# Mutations in a nanobody against a thiamine phosphate synthase/TenI domain protein

The starting design is a 113-residue nanobody (VHH) modelled against a thiamine phosphate synthase/TenI domain-containing protein from a Gammaproteobacteria bacterium. Every structure and binding effect described here is computed, not measured.

Target sequence: MIRLIAIADLDFAESHDGWLSFISAVDAVGSGEVALQIRAHSLGEAEFEQAAAEARDVAKNTLLILNGSNWPTAERIATEFDYNGLHYPEHRISPGSNPGLARFAAVHSSEAAGRAEAAGIGSVIYSPVFDPSSGDGSGVGLGALARLCEATPLAVYALGGITGGRVGSCFAAGAAGVAVLGGLMRAVDPAQEVETLLAQ

Starting design: QVQLQESGGGLVQAGGSLRLSCAASGNKISLYNMGWYRQAPGKEREFVAAILLGVITKYADSVKGRFTISRDNAKNTVYLQMNSLKPEDTAVYYCASGNILYWGQGTQVTVSS

Residues are numbered sequentially along each chain, not by an antibody scheme. In the binder's CDR2, Leu52 rests on target Gly100 and Ala102, and Leu53 on target Ile2, Asn84, Ala102 and Phe104. CDR1 hydrogen-bonds to target Asn84 and Gly100, CDR3 lies against target Thr79 and Asp82, and framework Phe47 meets target Pro99. Each design is made from, and compared with, the current lead, initially the starting design.

## Isoleucine in place of Leu52

Isoleucine in place of Leu52 versus the current lead: predicted binding favors the lead. Both isomers touch target Gly100 and Ala102, and binder Tyr32 even gains a contact with target Arg56, so the contacts do not explain the loss.

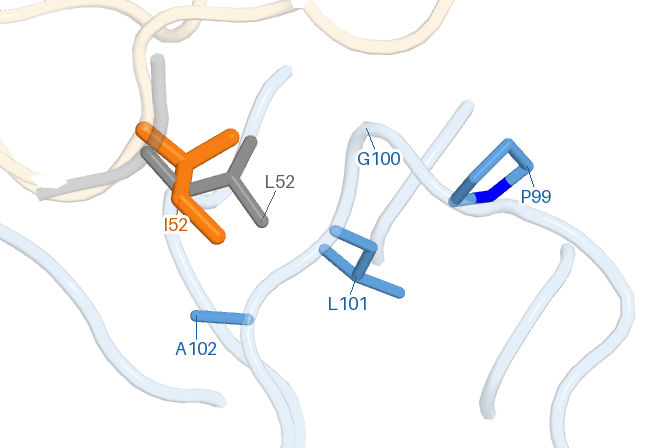
Isoleucine (new, orange) in place of Leu52 (old, gray), with target Pro99 to Ala102 in blue. Dashes in these pictures mark polar contacts in a single prediction; the text goes by what most predictions agree on, which may be fewer bonds.

## Glycine in place of Leu53

Glycine in place of Leu53 is predicted to make the binder far inferior to the current lead. Leucine covers a largely nonpolar patch including target Ile2, Ala102 and Phe104. Without that side chain the binder cannot be placed reliably, suggesting that it serves as a hydrophobic anchor.

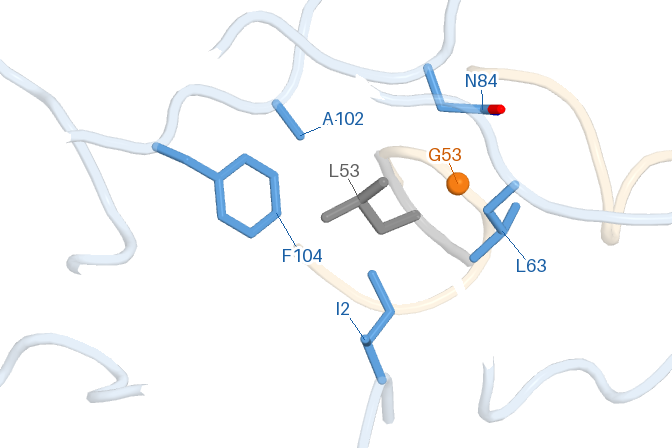
Glycine in place of Leu53, with target Ile2, Leu63, Asn84, Ala102 and Phe104.

## Methionine in place of Leu53

With methionine in place of Leu53, the binder is expected to match the current lead in affinity. Methionine keeps target Asn84, Ala102 and Phe104 and trades Ile2 for Leu63 and Ile65. A flexible nonpolar chain apparently serves this patch about as well, and Leu53 stays.

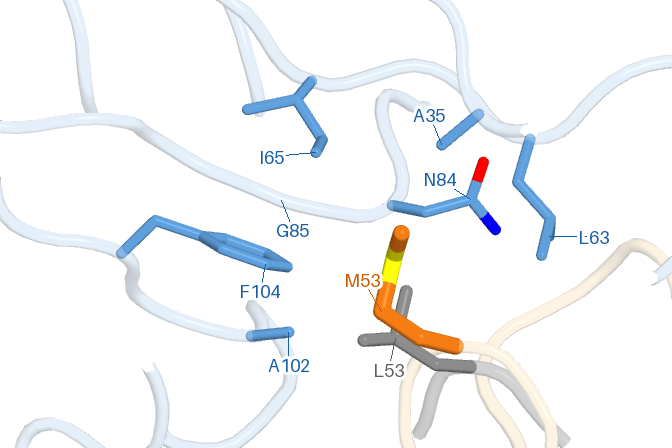
Methionine in place of Leu53, with target Leu63, Ile65, Asn84, Ala102 and Phe104.

## Lysine in place of Leu31

With lysine in place of Leu31, predicted affinity falls sharply. Leucine lies against target Asn61 while its backbone hydrogen-bonds to target Asn84; the variant has no dependable pose. A positive charge near target Lys60 may be unfavorable, as may the loss of leucine's packing.

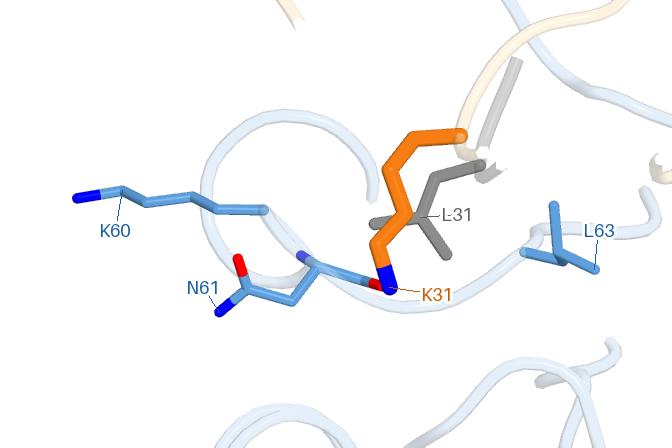
Lysine in place of Leu31, with target Lys60, Asn61 and Leu63.

## Tyrosine in place of Leu52, serine in place of Asn99

Tyrosine in place of Leu52 plus serine in place of Asn99, against the current lead: the advantage in modelled binding goes to the lead. There, Leu52 touches target Gly100 and Ala102, and Asn99 hydrogen-bonds to the backbone of target Ala78 and Tyr83. The variant's placement is uncertain, and neither mutation can be blamed alone.

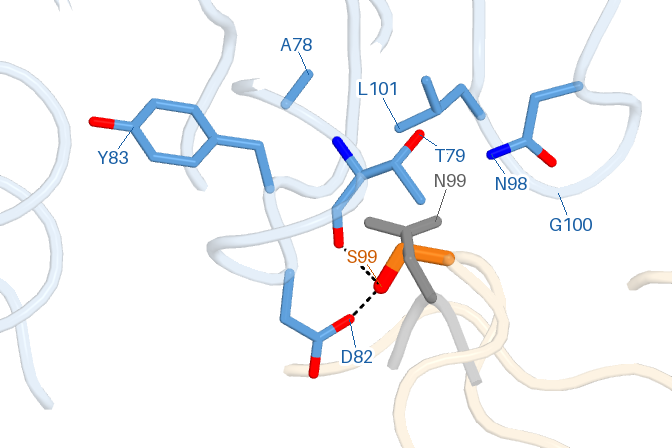
Serine in place of Asn99, with target Ala78, Thr79, Asp82 and Tyr83.

## Asparagine in place of Ile100, lysine in place of Leu101

Asparagine in place of Ile100 and lysine in place of Leu101 are together predicted to make the binder superior to the current lead. Binder Ile100 has no consistent partner, whereas asparagine hydrogen-bonds to target Asn98. Binder Leu101 merely rests on target Asp82, whereas lysine forms a salt bridge with it and a hydrogen bond to the backbone of target Glu80.

Binder Tyr37 also gains contact with target Pro99, and binder Tyr102 a hydrogen bond to target Asp82. Polar groups plausibly suit this acidic stretch better than hydrocarbon does, although the individual contributions are unresolved. Both mutations are carried forward.

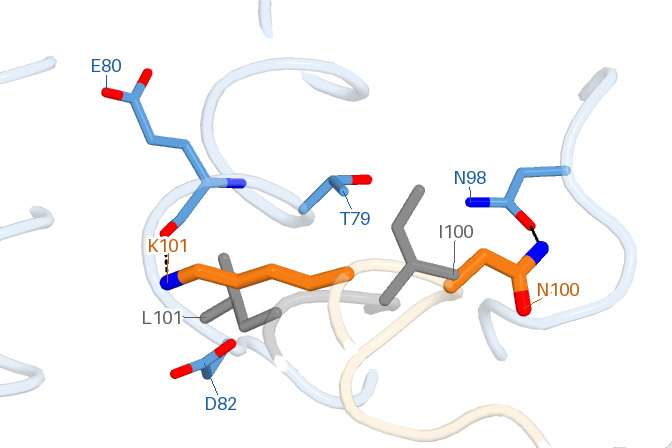
Asparagine in place of Ile100 and lysine in place of Leu101, with target Thr79, Glu80, Asp82 and Asn98.

## Glycine in place of Asn99

With glycine in place of Asn99, the binder shows a computed gain in affinity over the current lead. Asparagine's contacts with target Thr79, Leu101 and the Tyr83 backbone give way to a hydrogen bond from the glycine backbone to target Asn98. Glycine's small size and flexibility may let CDR3 settle more comfortably. The mutation is kept.

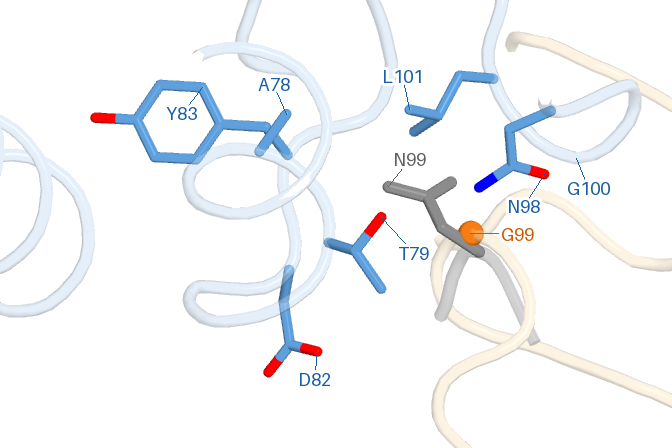
Glycine in place of Asn99, with target Thr79, Tyr83, Asn98 and Leu101.

## Glutamine in place of Gly99

As a result of glutamine in place of Gly99, predicted affinity decreases. Glutamine retains the bond to target Asn98, adds one to the target Tyr83 backbone and touches several neighbors, including Thr79, Asp82 and Leu101. Binder Tyr102, however, loses its packing against target Asp82. The added contacts may come at the expense of the loop's overall fit.

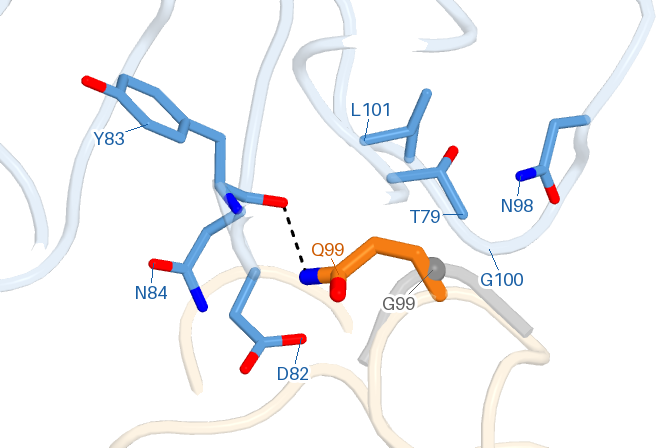
Glutamine in place of Gly99, with target Thr79, Asp82, Tyr83 and Asn98.

## Valine in place of Leu53

Valine in place of Leu53 versus the current lead: the lead prevails in predicted binding. Valine touches target Ile2, Leu63 and Asn84 but gives up Ala102 and Phe104. Leucine and methionine both reach those strand residues, so length probably matters alongside hydrophobicity.

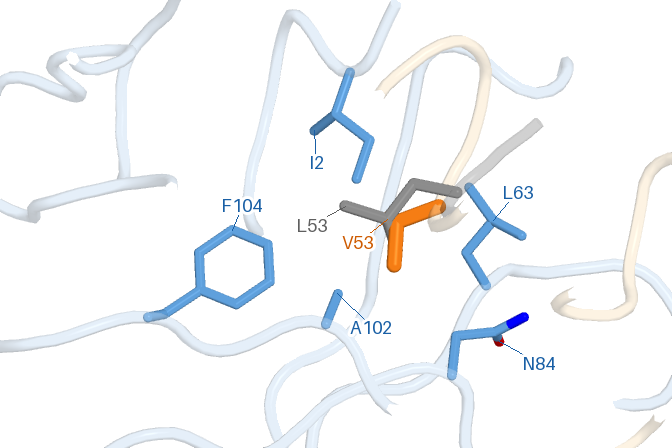
Valine in place of Leu53, with target Ile2, Leu63, Asn84, Ala102 and Phe104.

## Tryptophan in place of Tyr32, asparagine in place of Gly98

Tryptophan in place of Tyr32 and asparagine in place of Gly98 leave modelled binding on par with the current lead. Tyr32 rests on target Asp82, while tryptophan only grazes it and target Asn84. Conversely, Gly98 only brushes Asp82, while asparagine packs against it. The changes may offset each other, and neither is kept.

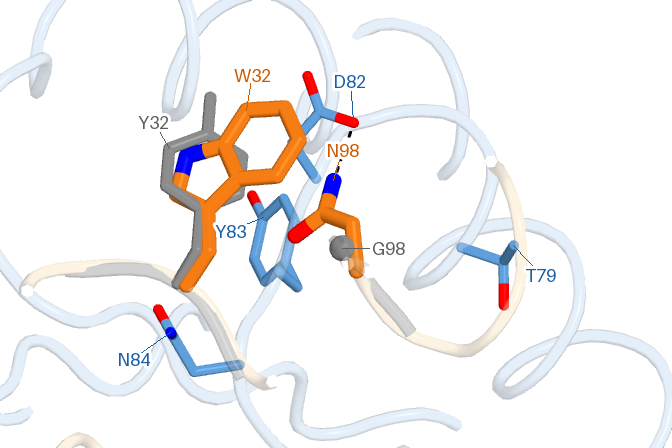
Tryptophan in place of Tyr32 and asparagine in place of Gly98, with target Thr79, Asp82, Tyr83 and Asn84.

## Glutamate in place of Leu52

With glutamate in place of Leu52, the binder is expected to lose affinity relative to the current lead. Leucine here spans target Gly100, Leu101 and Ala102, of which glutamate keeps only Ala102. A carboxylate is costly to strip of water and appears to find no compensating partner on this uncharged surface.

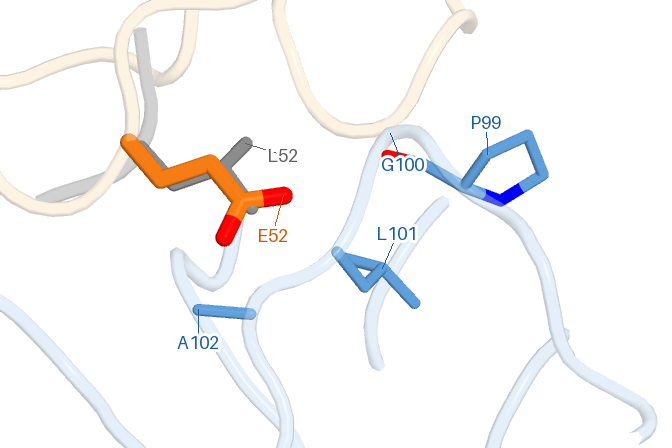
Glutamate in place of Leu52, with target Pro99 to Ala102.

## Aspartate in place of Gly99

With aspartate in place of Gly99, computed affinity drops steeply. Aspartate touches target Thr79 and Leu101, but the backbone bond to target Asn98 disappears, as does the packing of binder Tyr102 against target Asp82. A negative charge near Asp82 probably compounds the cost of accommodating a side chain.

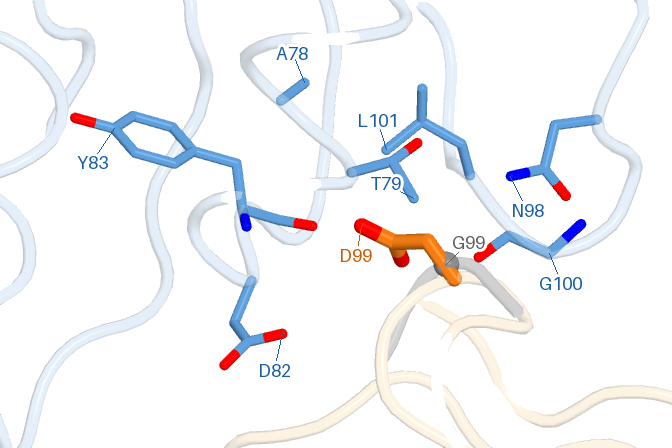
Aspartate in place of Gly99, with target Thr79, Asp82, Asn98 and Leu101.

## Leucine in place of Gly98

Leucine in place of Gly98 versus the current lead: predicted binding is stronger for the lead. Glycine scarcely meets target Thr79 and Asp82. Leucine packs against Asp82, but binder Tyr32 and Tyr102 both cease to, suggesting that its bulk displaces useful neighbors.

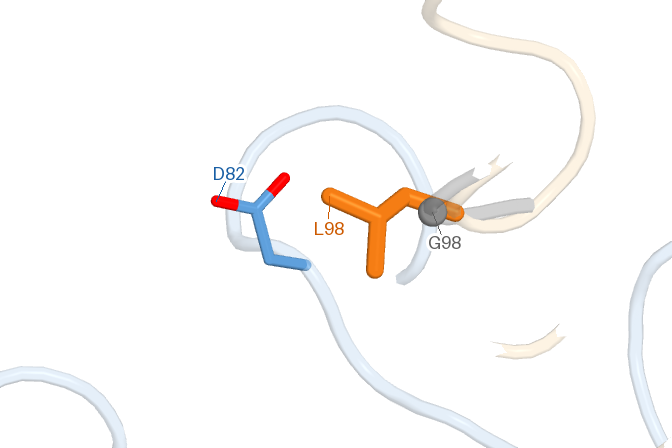
Leucine in place of Gly98, with target Asp82.

## Proline in place of Ser30, leucine in place of Gly54

Proline in place of Ser30 and leucine in place of Gly54 give a design predicted to bind better than the current lead. Serine only skims target Leu63, whereas proline rests on target Asn61. Binder position 54 has no persistent target contact before or after.

CDR1 rearranges: binder Ile29 reaches target Arg56, binder Tyr32 leaves target Asp82 for Thr62 and a hydrogen bond to the Asn61 backbone, and binder Leu31 releases target Asn61 and Asn84. Proline's rigidity may favor this loop shape, but neither mutation is tested alone. Both are carried forward.

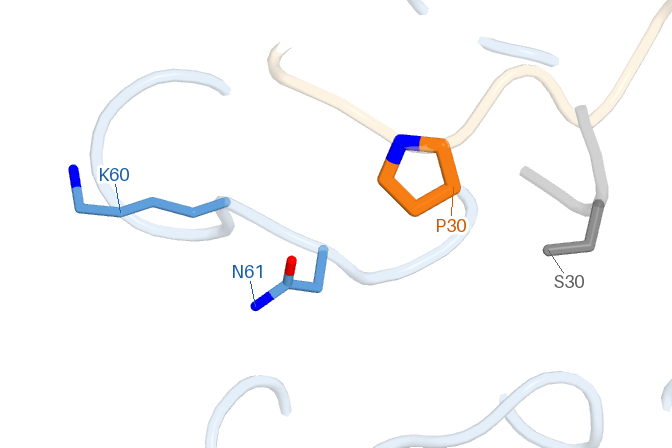
Proline in place of Ser30, with target Lys60 and Asn61 and the old binder laid onto the new pose.

## Isoleucine in place of Lys28

With isoleucine in place of Lys28, the binder gains predicted affinity over the current lead. Lysine grazes target Lys60, and isoleucine has no stable partner. Binder Ile29 shifts from target Arg56 to Asn61 and Thr62, and its backbone hydrogen-bonds to target Asn84, while binder Pro30 and Tyr32 lose their links to Asn61. The benefit seems indirect, perhaps relief of repulsion between the lysines or a better-seated loop. The mutation is kept.

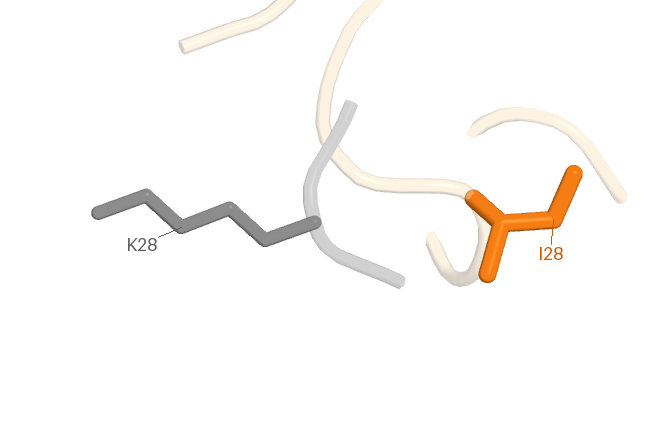
Isoleucine in place of Lys28, with the old binder laid onto the new pose and no target residue near enough to draw.

## Tryptophan in place of Gly99

As a result of tryptophan in place of Gly99, modelled affinity decreases greatly. In the current lead, the glycine backbone hydrogen-bonds to target Thr79 and Asn98. No reliable complex emerges for the variant, probably because so close an approach leaves no room for an indole ring.

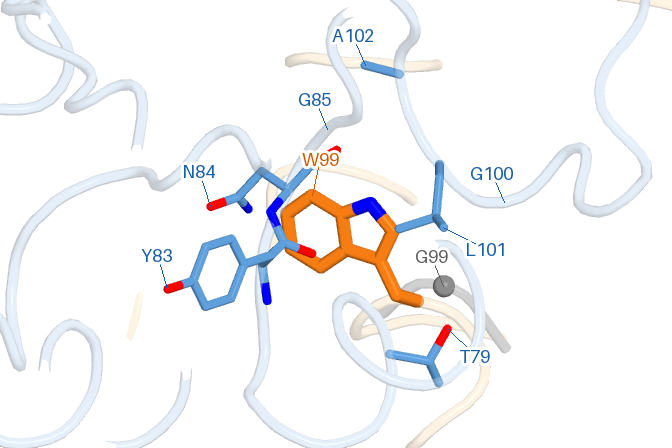
Tryptophan in place of Gly99, laid onto the earlier design's pose, with target Thr79, Tyr83, Asn84 and Leu101.

## Tyrosine in place of Lys101

Tyrosine in place of Lys101 versus the current lead: the lead has a large advantage in predicted binding. Tyrosine lies against target Glu80 and Asp82 but lacks lysine's salt bridge to Asp82 and hydrogen bond to the Glu80 backbone. Binder Gly99 also loses its bond to target Thr79, and binder Ile56 its contact with target Gly122. Aromatic packing appears to be a poor substitute for charge pairing here.

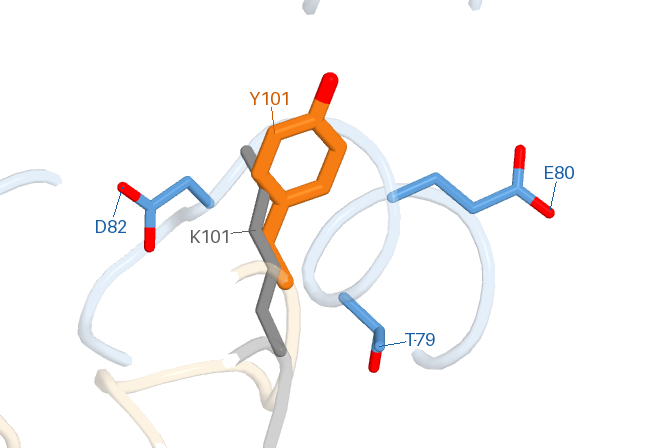
Tyrosine in place of Lys101, with target Thr79, Glu80 and Asp82.

## The final design and the target's preferences

The best design overall is the lead obtained with isoleucine in place of Lys28, which also carries Pro30, Leu54, Gly99, Asn100 and Lys101. It is predicted to bind far better than the starting design, and its interface is modelled with confidence.

Final design: QVQLQESGGGLVQAGGSLRLSCAASGNIIPLYNMGWYRQAPGKEREFVAAILLLVITKYADSVKGRFTISRDNAKNTVYLQMNSLKPEDTAVYYCASGGNKYWGQGTQVTVSS

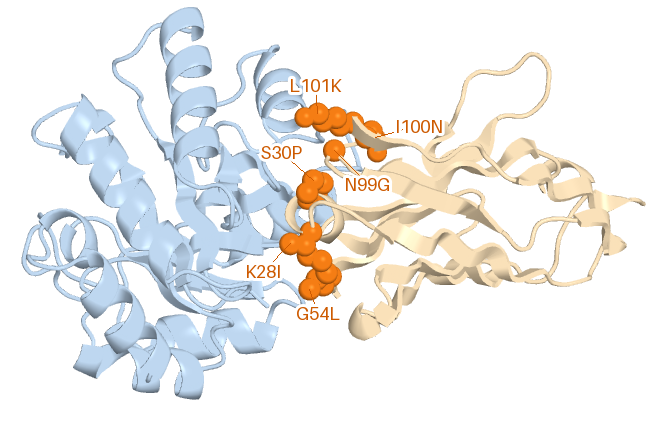
The final complex, with the target pale blue, the binder pale orange and side chains that differ from the start as orange spheres.

In CDR2, the predictions favor nonpolar side chains of the right shape. Binder position 53 does best with leucine or methionine, long enough to reach target Ala102 and Phe104. Position 52 prefers leucine to either isoleucine or glutamate against target Gly100 and Ala102.

In CDR3, they favor a compact, polar surface: Gly99 bonding through its backbone to target Thr79 and Asn98, Asn100 bonding to target Asn98, and Lys101 pairing with target Asp82, supported by binder Tyr102.

In CDR1, they favor Ile28 over lysine, and Pro30 as tested jointly with Leu54 in CDR2. In that arrangement binder Ile29 lies along target Asn61 to Leu63. Binder Asn33 bonds to the backbone of target Asn84 and Gly100, and framework Tyr37 and Phe47 cover target Pro99, although no mutation tests these contacts directly.

The predictions argue against shortening binder Leu53, putting a charge such as glutamate at 52 or lysine at 31 (tested only in the starting design), placing leucine at 98, enlarging Gly99, especially to an acidic or aromatic residue, and trading the charge of Lys101 for a ring.